Engineer: The binder covers a patch of helix, strand and loop where hydrophobic side chains lie among acidic ones. The target is a response regulatory domain-containing protein from the Bacteroidota/Chlorobiota group, and the binder is a nanobody.

Target sequence: MKPKVKILYVDDEINALHALMLGLEDRGYEVLIAETGADALEILKTEIPDVIIADLRMAPMNGFELYLEIKKKTNLQSVVFFFLTAVDDFLAQKYGQTLGVDAYITKPIELDYLDSVIKQKIANK

Starting nanobody: QVQLQESGGGLVQPGGSLRLSCAASGTIISRRAMGWYRQAPGKERELVASIFKSGITIYAESVEGRFTISRDNVKNTLYLQMNSLKPEDTAMYYCRDLRSTSWGQGTQVTVSS

In silico complex, binder last:
Amino acid sequence: MKPKVKILYVDDEINALHALMLGLEDRGYEVLIAETGADALEILKTEIPDVIIADLRMAPMNGFELYLEIKKKTNLQSVVFFFLTAVDDFLAQKYGQTLGVDAYITKPIELDYLDSVIKQKIANK
Amino acid sequence: QVQLQESGGGLVQPGGSLRLSCAASGTIISRRAMGWYRQAPGKERELVASIFKSGITIYAESVEGRFTISRDNVKNTLYLQMNSLKPEDTAMYYCRDLRSTSWGQGTQVTVSS
């Protein structure tokens, strides 16, 4: 029996957190949620997820800042990292590519597509 | 280590009420998103109520208006007030810190005439 894939989902919009958490749980994922980047970093002291999904536009710590903090941690180097971004946020997507993030997921989120990308990135890990 | 202990379950008639408690240690409930899940026989666990750090609460449609999630930050305890109970609410109820993989042992709620 395989352990469930563990996802940390970070978003400062509560309804989005709840909706995506439920959608991912329904697809067999174990989901941890954080309302801020600081909360996410606190969680990561004791949890090592397979995937981190972070909204790009958060405050006070945005998704890029969270990614850079995570990359400083040697025990988190293998964690797959996705940004959630608005459609048309081309400059943010270009900057994220220079940082080496694993995927961008555009809103509104299509759960079947997100599920397929997660499976692909975990398989290539 | 986060430790969660549920209590307050029992046998109750349809239309009755129960209050579940979840005593927490190793975490500070007021700083966490917390949830109550339930698992009926032969079914997957389902999230029925959540309370976020901000105090915002969200409920599953099947329990909205009947269940109330709350917390006591002094006692570091999460509650689920369940009113107007129905036979379909029969399940093992678990509290969970949604920022971790920590689950309590569960408390059984049985609603039968």
């Amino acid at each position: 029996m395989k352990p469930k894939v563990k996802i940390l989902y970070v978003d400062d919009e509560i309804n989005a957190l709840h909706a995506l958490m439920l959608g991912l749980e329904d697809r067999g994922y174990e989901v941890l949620i954080a309302e801020t980047g600081a909360d996410a970093l606190e969680i990561l002291k004791t949890e090592i997820p397979d995937v981190i999904i972070a909204d790009l536009r958060m405050a006070p710590m945005n998704g890029f800042e969270l990614y850079l903090e995570i990359k400083k941690k040697t025990n988190l180097q293998s964690v797959v990292f996705f940004f959630l971004t608005a459609v048309d946020d081309f400059l943010a997507q270009k900057y994220g590519q220079t940082l080496g993030v694993d995927a961008y997921i555009t809103k509104p989120i299509e759960l079947d597509y997100l599920d397929s990308v997660i499976k692909q990135k975990i398989a290539n890990k | 280590q986060v430790q969660l202990q549920e209590s307050g379950g029992g046998l109750v008639q349809p239309g009755g009420s129960l209050r579940l408690s979840c005593a927490a240690s190793g975490t500070i409930i007021s700083r966490r998103a917390m949830g109550w899940y339930r698992q009926a026989p032969g079914k997957e666990r389902e999230l029925v109520a959540s309370i976020f750090k901000s105090g915002i609460t969200i409920y599953a449609e099947s329990v909205e208006g009947r269940f109330t999630i709350s917390r006591d930050n002094v006692k570091n305890t999460l509650y689920l007030q369940m009113n107007s109970l129905k036979p379909e609410d029969t399940a093992m109820y678990y509290c969970r810190d949604l920022r971790s993989t920590s689950w309590g042992q569960g408390t059984q709620v049985t609603v039968s005439s």

Analyst: Every structure and binding effect we discuss is computed, and none is measured in a laboratory. Numbering runs sequentially along each chain, without an antibody scheme.

Engineer: What does R99L do in the binder's CDR3?

Analyst: It is predicted to impair binding severely. Arg99 hydrogen-bonds to the backbone of target Asp39 and rests against target Ile43. With leucine, the nanobody cannot be placed reliably. Losing the polar contact may matter, but there are no trustworthy new contacts to compare.

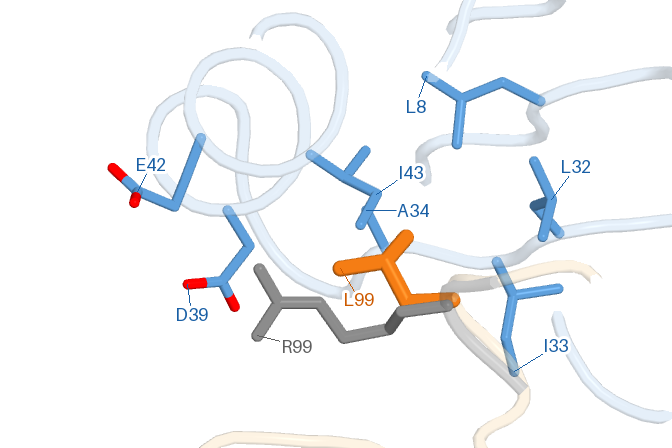
R99L near target Asp39 and Ile43, with the old side chain gray, the new one orange and target residues blue. In every panel, a dashed line is a polar contact in that particular model; some don't hold up in repeat predictions, and the text doesn't count them.

Engineer: And R96V, in the same loop?

Analyst: Predicted binding is greatly reduced. Arg96 forms a salt bridge with target Glu25 and a hydrogen bond to the backbone of target Val31. A valine side chain can supply neither, and this design has no dependable binding position.

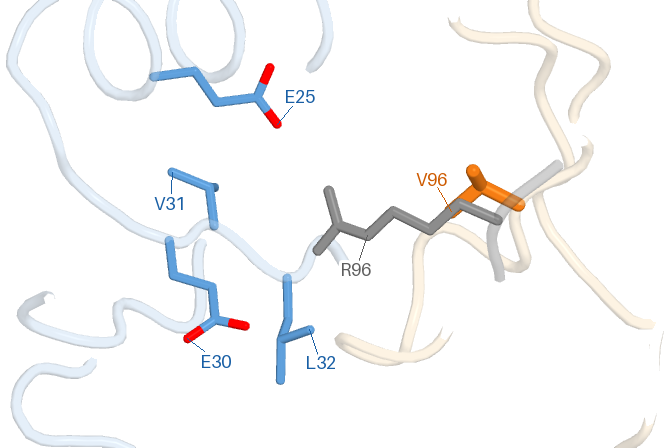
R96V with target Glu25 and Val31.

Engineer: How does A33P in CDR1 fare?

Analyst: The modelled interface improves, and this design becomes the incumbent, the base for further mutations. Alanine and proline both lie against the target's Ile33, so the contacts do not explain the gain. Proline restricts the backbone and may steady the loop.

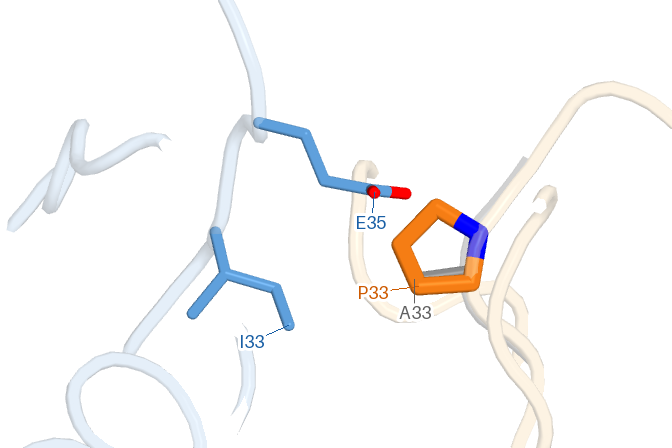
A33P beside target Ile33 and Glu35.

Engineer: What about F52Y in CDR2?

Analyst: It is predicted to diminish binding sharply. Phe52 sits against target Ile14, Ile33 and Glu35, whereas the tyrosine design has no reliable placement. The added hydroxyl may be awkward to accommodate in this version of the interface.

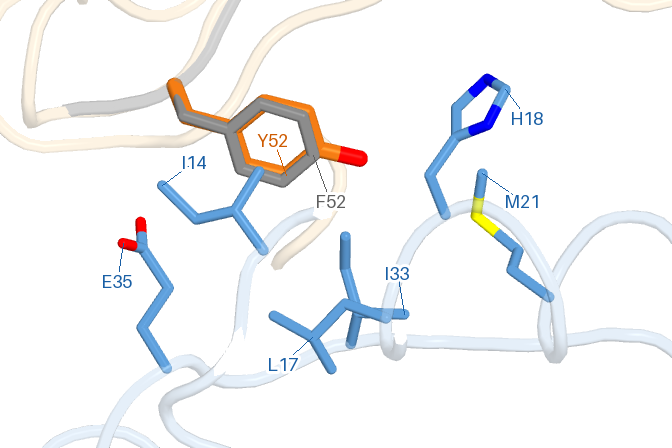
F52Y laid onto the earlier design's pose, near target Ile14, Ile33 and Glu35.

Engineer: What happens with I58F, also in CDR2?

Analyst: Predicted binding is greatly improved. Ile58 touches only His18 on the target, while Phe58 spreads across Ile14, Asn15 and His18 of that helix. Elsewhere, binder Phe52 gains contact with target His18, and binder Thr101 gains a backbone hydrogen bond to target Glu47. The broad ring probably seats the nanobody better. The incumbent now carries A33P and I58F.

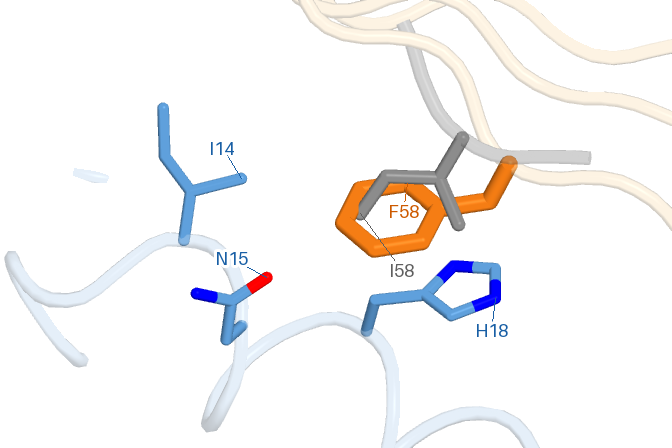
I58F with target Ile14, Asn15 and His18.

Engineer: And F52Y on this incumbent?

Analyst: Predicted binding is essentially unchanged, so Phe52 stays. Tyrosine keeps the contacts with target Ile14 and Ile33 but loses target His18. The same mutation is very costly without Phe58, which suggests that a better-supported interface can tolerate the hydroxyl.

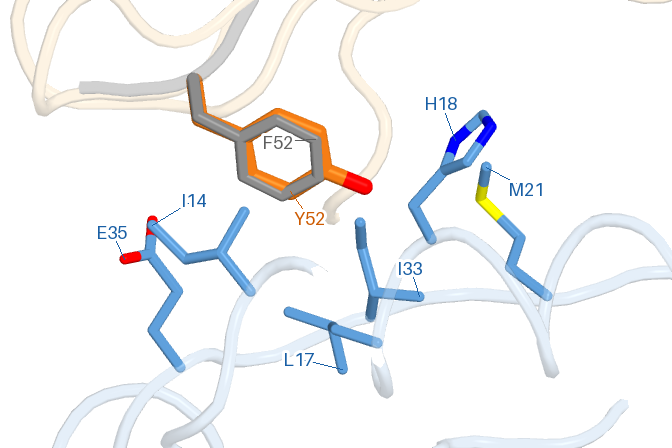
F52Y with target Ile14, His18 and Ile33.

Engineer: What does K53Y do next door?

Analyst: It is predicted to impair binding. Lysine and tyrosine both merely graze target Glu35, so direct contacts leave the loss unexplained. Removing a positive charge near an acidic surface is one possible cause.

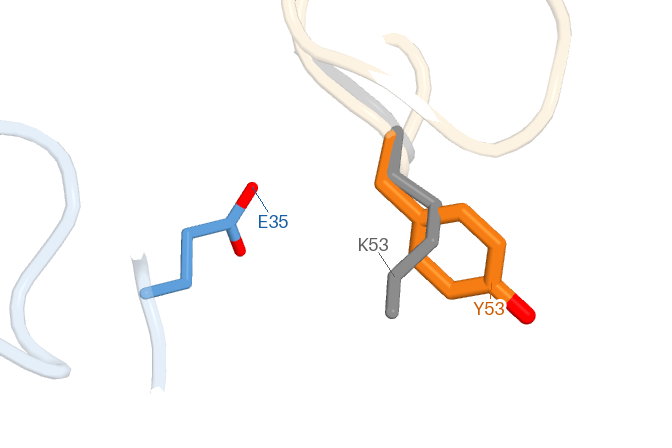
K53Y beside target Glu35.

Engineer: Back in CDR3, how about R96W?

Analyst: Predicted binding is drastically reduced, and no convincing arrangement of the complex emerges. Tryptophan is large but uncharged, so bulk apparently cannot replace arginine's bonds to target Glu25 and the Val31 backbone.

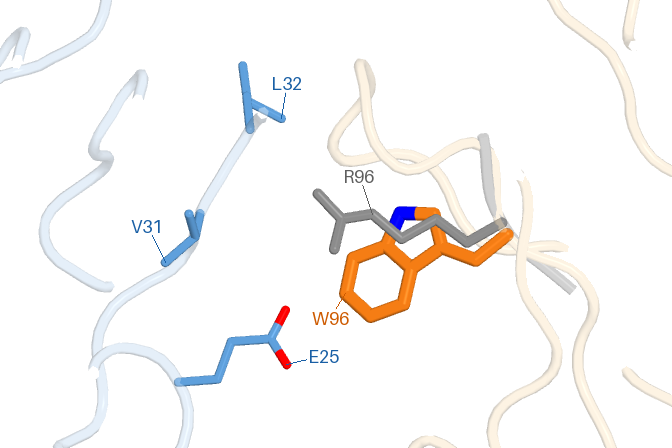
R96W with target Glu25, Val31 and Leu32.

Engineer: And T101G, further along that loop?

Analyst: The modelled interface deteriorates badly. Thr101 nestles against target Lys6, Glu30 and Leu32, and hydrogen-bonds to target Glu47 through both backbone and side chain. Glycine only brushes Leu32. Binder Leu47 gains contact with target His18, but that seems poor compensation, and glycine may also loosen the loop.

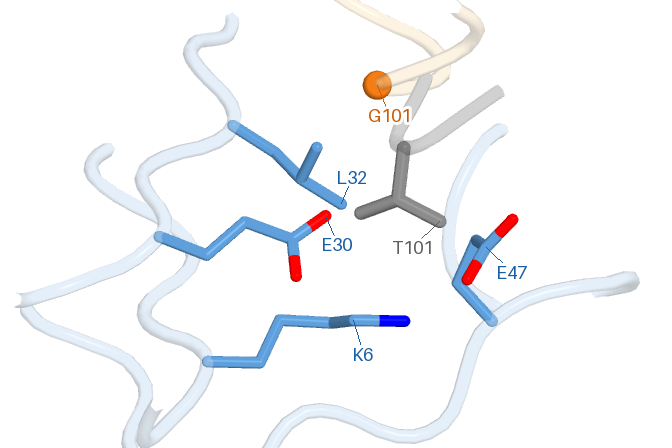
T101G among target Lys6, Glu30, Leu32 and Glu47.

Engineer: What comes of F58L in CDR2?

Analyst: Predicted binding is reduced. Leucine keeps target His18 but gives up target Ile14 and Asn15, and binder Phe52 loses its own contact with His18. This resembles the original isoleucine, suggesting that a branched hydrophobic side chain lacks the ring's reach.

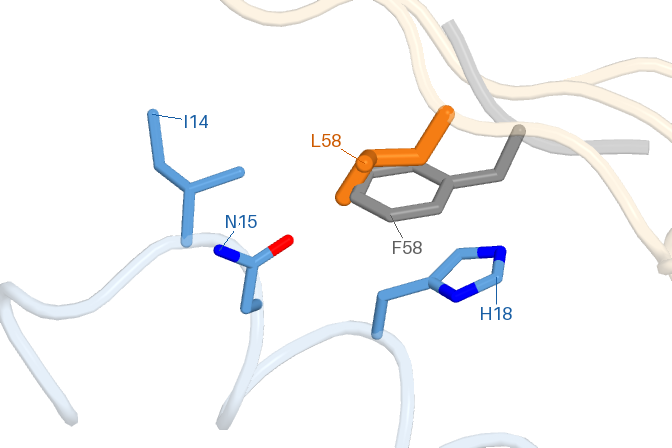
F58L with target Ile14, Asn15 and His18.

Engineer: How does R96M in CDR3 compare with the incumbent?

Analyst: It is predicted to diminish binding greatly. Methionine makes no lasting target contact, so the bonds to target Glu25 and Val31 vanish, and binder Leu98 also loses target Met21. A long, flexible side chain appears insufficient without arginine's charged, hydrogen-bonding tip.

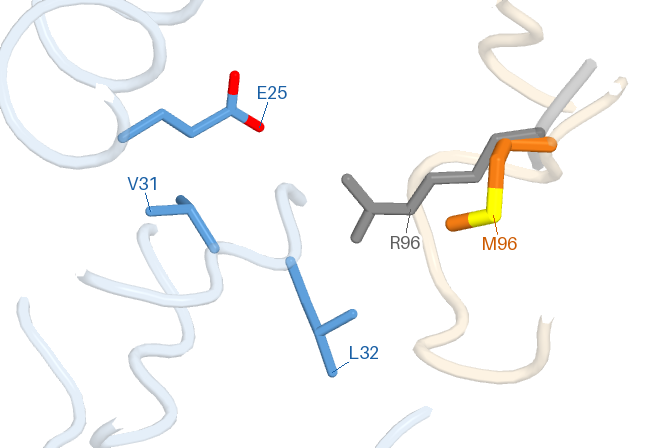
R96M with target Glu25, Val31 and Leu32.

Engineer: What about P33Y in CDR1?

Analyst: The modelled interface deteriorates markedly. Tyrosine keeps proline's contact with target Ile33, adds target Ala34 and Glu35, and hydrogen-bonds to that glutamate's backbone and side chain. Binder Lys53 even gains a salt bridge to target Asp39. These contacts do not explain the loss; perhaps the bulky ring strains the loop.

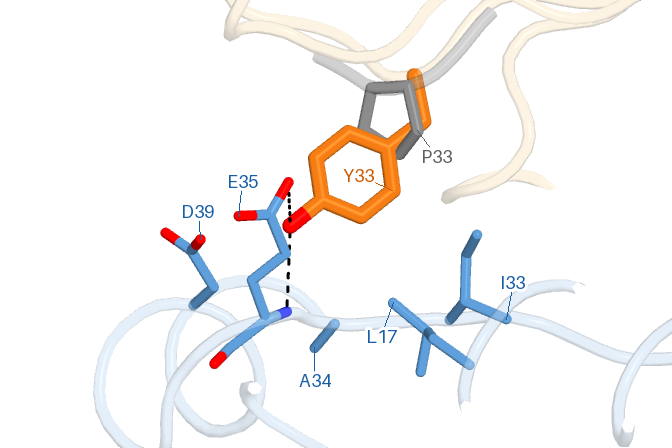
P33Y near target Ile33, Ala34, Glu35 and Asp39.

Engineer: And T101E in CDR3?

Analyst: Predicted binding is much reduced. Glutamate forms a salt bridge with target Lys6, but loses threonine's hydrogen bonds and puts negative charge close to target Glu30 and Glu47. Those costs probably outweigh the new pairing.

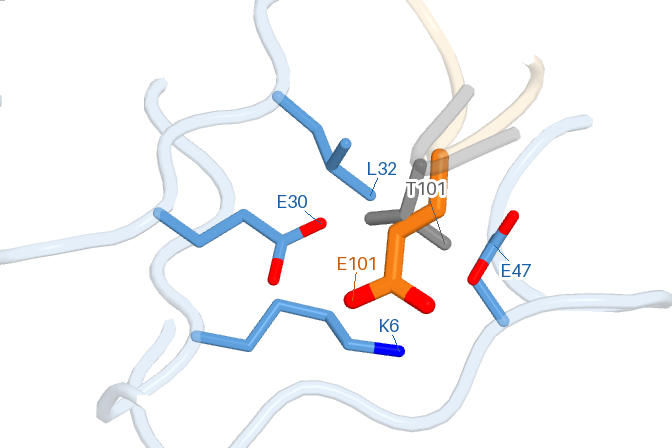
T101E among target Lys6, Glu30, Leu32 and Glu47.

Engineer: What does F52L do in CDR2?

Analyst: It is predicted to impair binding heavily. Phe52 spans target Ile14, His18 and Ile33, linking helix and strand, and with leucine the nanobody's placement becomes uncertain. Since this incumbent tolerates tyrosine, the aromatic ring seems to be what matters.

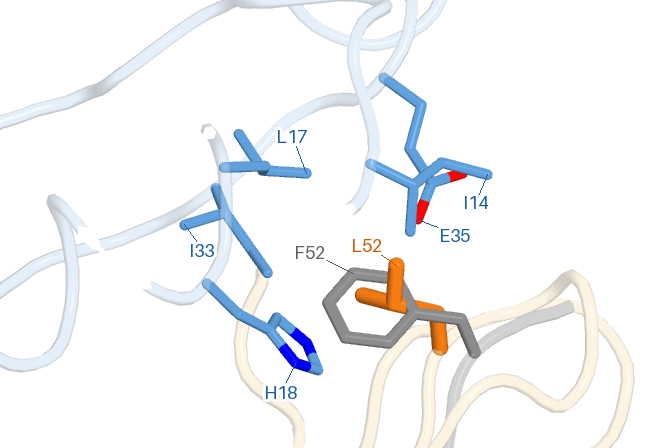
F52L with target Ile14, His18 and Ile33.

Engineer: How does R99L fare with A33P and I58F present?

Analyst: Predicted binding is reduced. Here Arg99 forms a salt bridge with target Asp39. Leucine stays against target Asp39 and Ile43 and adds Ala34, but cannot pair with the charge. Binder Phe52 gains target Leu17, and binder Lys53 gains contact and a backbone hydrogen bond with target Glu35. A greasy side chain beside an unpaired aspartate may cancel those gains.

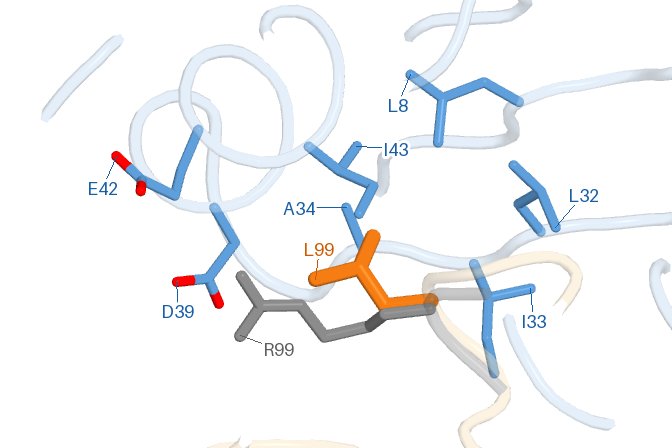
R99L near target Ala34, Asp39 and Ile43.

Engineer: What happens with F58H in CDR2?

Analyst: The modelled interface deteriorates severely. Histidine touches target Ile14 and hydrogen-bonds to Asn15, but loses target His18, and the nanobody shifts. Its framework Tyr37 leaves target Glu25 for His18, Met21 and Leu22, while its Pro33 parts from target Ile33. A smaller, polar ring seems unable to hold the original seating.

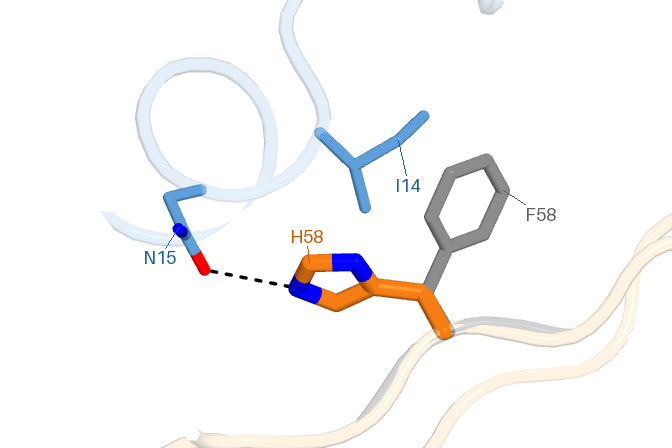
F58H near target Ile14 and Asn15, with the old binder laid onto the new pose.

Engineer: And R99S in CDR3?

Analyst: It is predicted to boost binding, and the mutation joins the incumbent. Serine keeps target Ile43 and gives up target Asp39, whose salt bridge passes to binder Lys53. That lysine also settles against target Glu35, and binder Phe52 reaches target Leu17. A small polar residue may leave room for this handover, which does not occur with leucine.

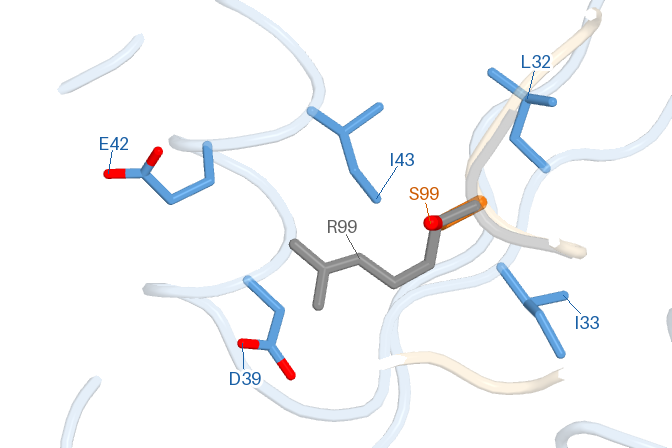
R99S near target Asp39 and Ile43.

Engineer: What does S99N do there?

Analyst: It is predicted to diminish binding. Asparagine retains target Ile43 and adds a hydrogen bond to the backbone of target Ile33, so the contacts offer no clear cause. Its larger amide may simply fit less comfortably than serine's hydroxyl.

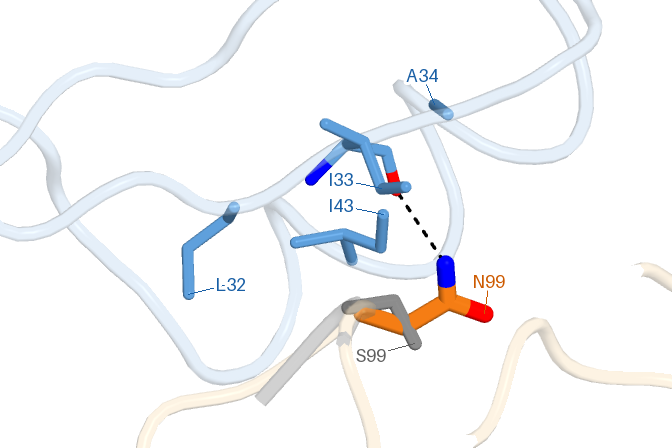
S99N near target Ile33 and Ile43.

Engineer: Which design comes out best overall?

Analyst: The one carrying A33P, I58F and R99S. Its predicted binding is greatly improved over the start, and its interface is modelled with confidence.

Final sequence: QVQLQESGGGLVQPGGSLRLSCAASGTIISRRPMGWYRQAPGKERELVASIFKSGITFYAESVEGRFTISRDNVKNTLYLQMNSLKPEDTAMYYCRDLSSTSWGQGTQVTVSS

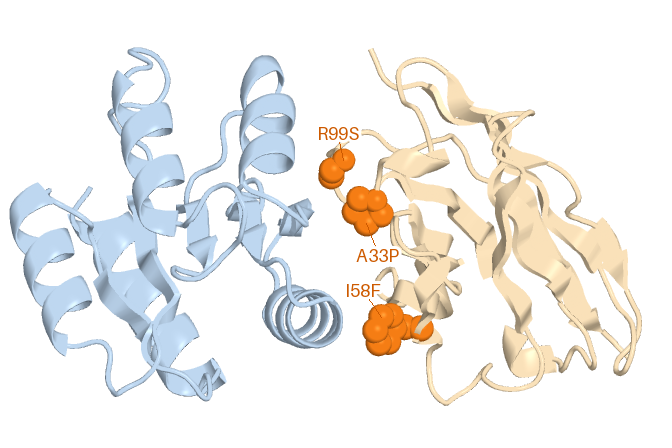
The whole final complex, with the target pale blue, the binder pale orange and the side chains changed by A33P, I58F and R99S as orange spheres.

Engineer: So what does this target want from a binder?

Analyst: The predictions favor phenylalanines at binder positions 52 and 58, covering the target helix around Ile14 and His18. In CDR3 they favor Arg96 for target Glu25 and Val31, Thr101 for target Glu47, and a small serine at 99, with CDR2's Lys53 pairing with target Asp39. Compact Pro33 suits the spot against target Ile33. Binder Tyr37, Leu47, Ile56 and Leu98 also make contacts, though no mutation tests them.

The predictions argue against hydrophobic replacements for binder Arg96, leucine at 52, 58 or 99, histidine at 58, tyrosine at 33 or 53, and glycine or negative charge at 101. They also caution against choosing a side chain just for its extra hydrogen bonds, as binder Tyr33 and Asn99 show.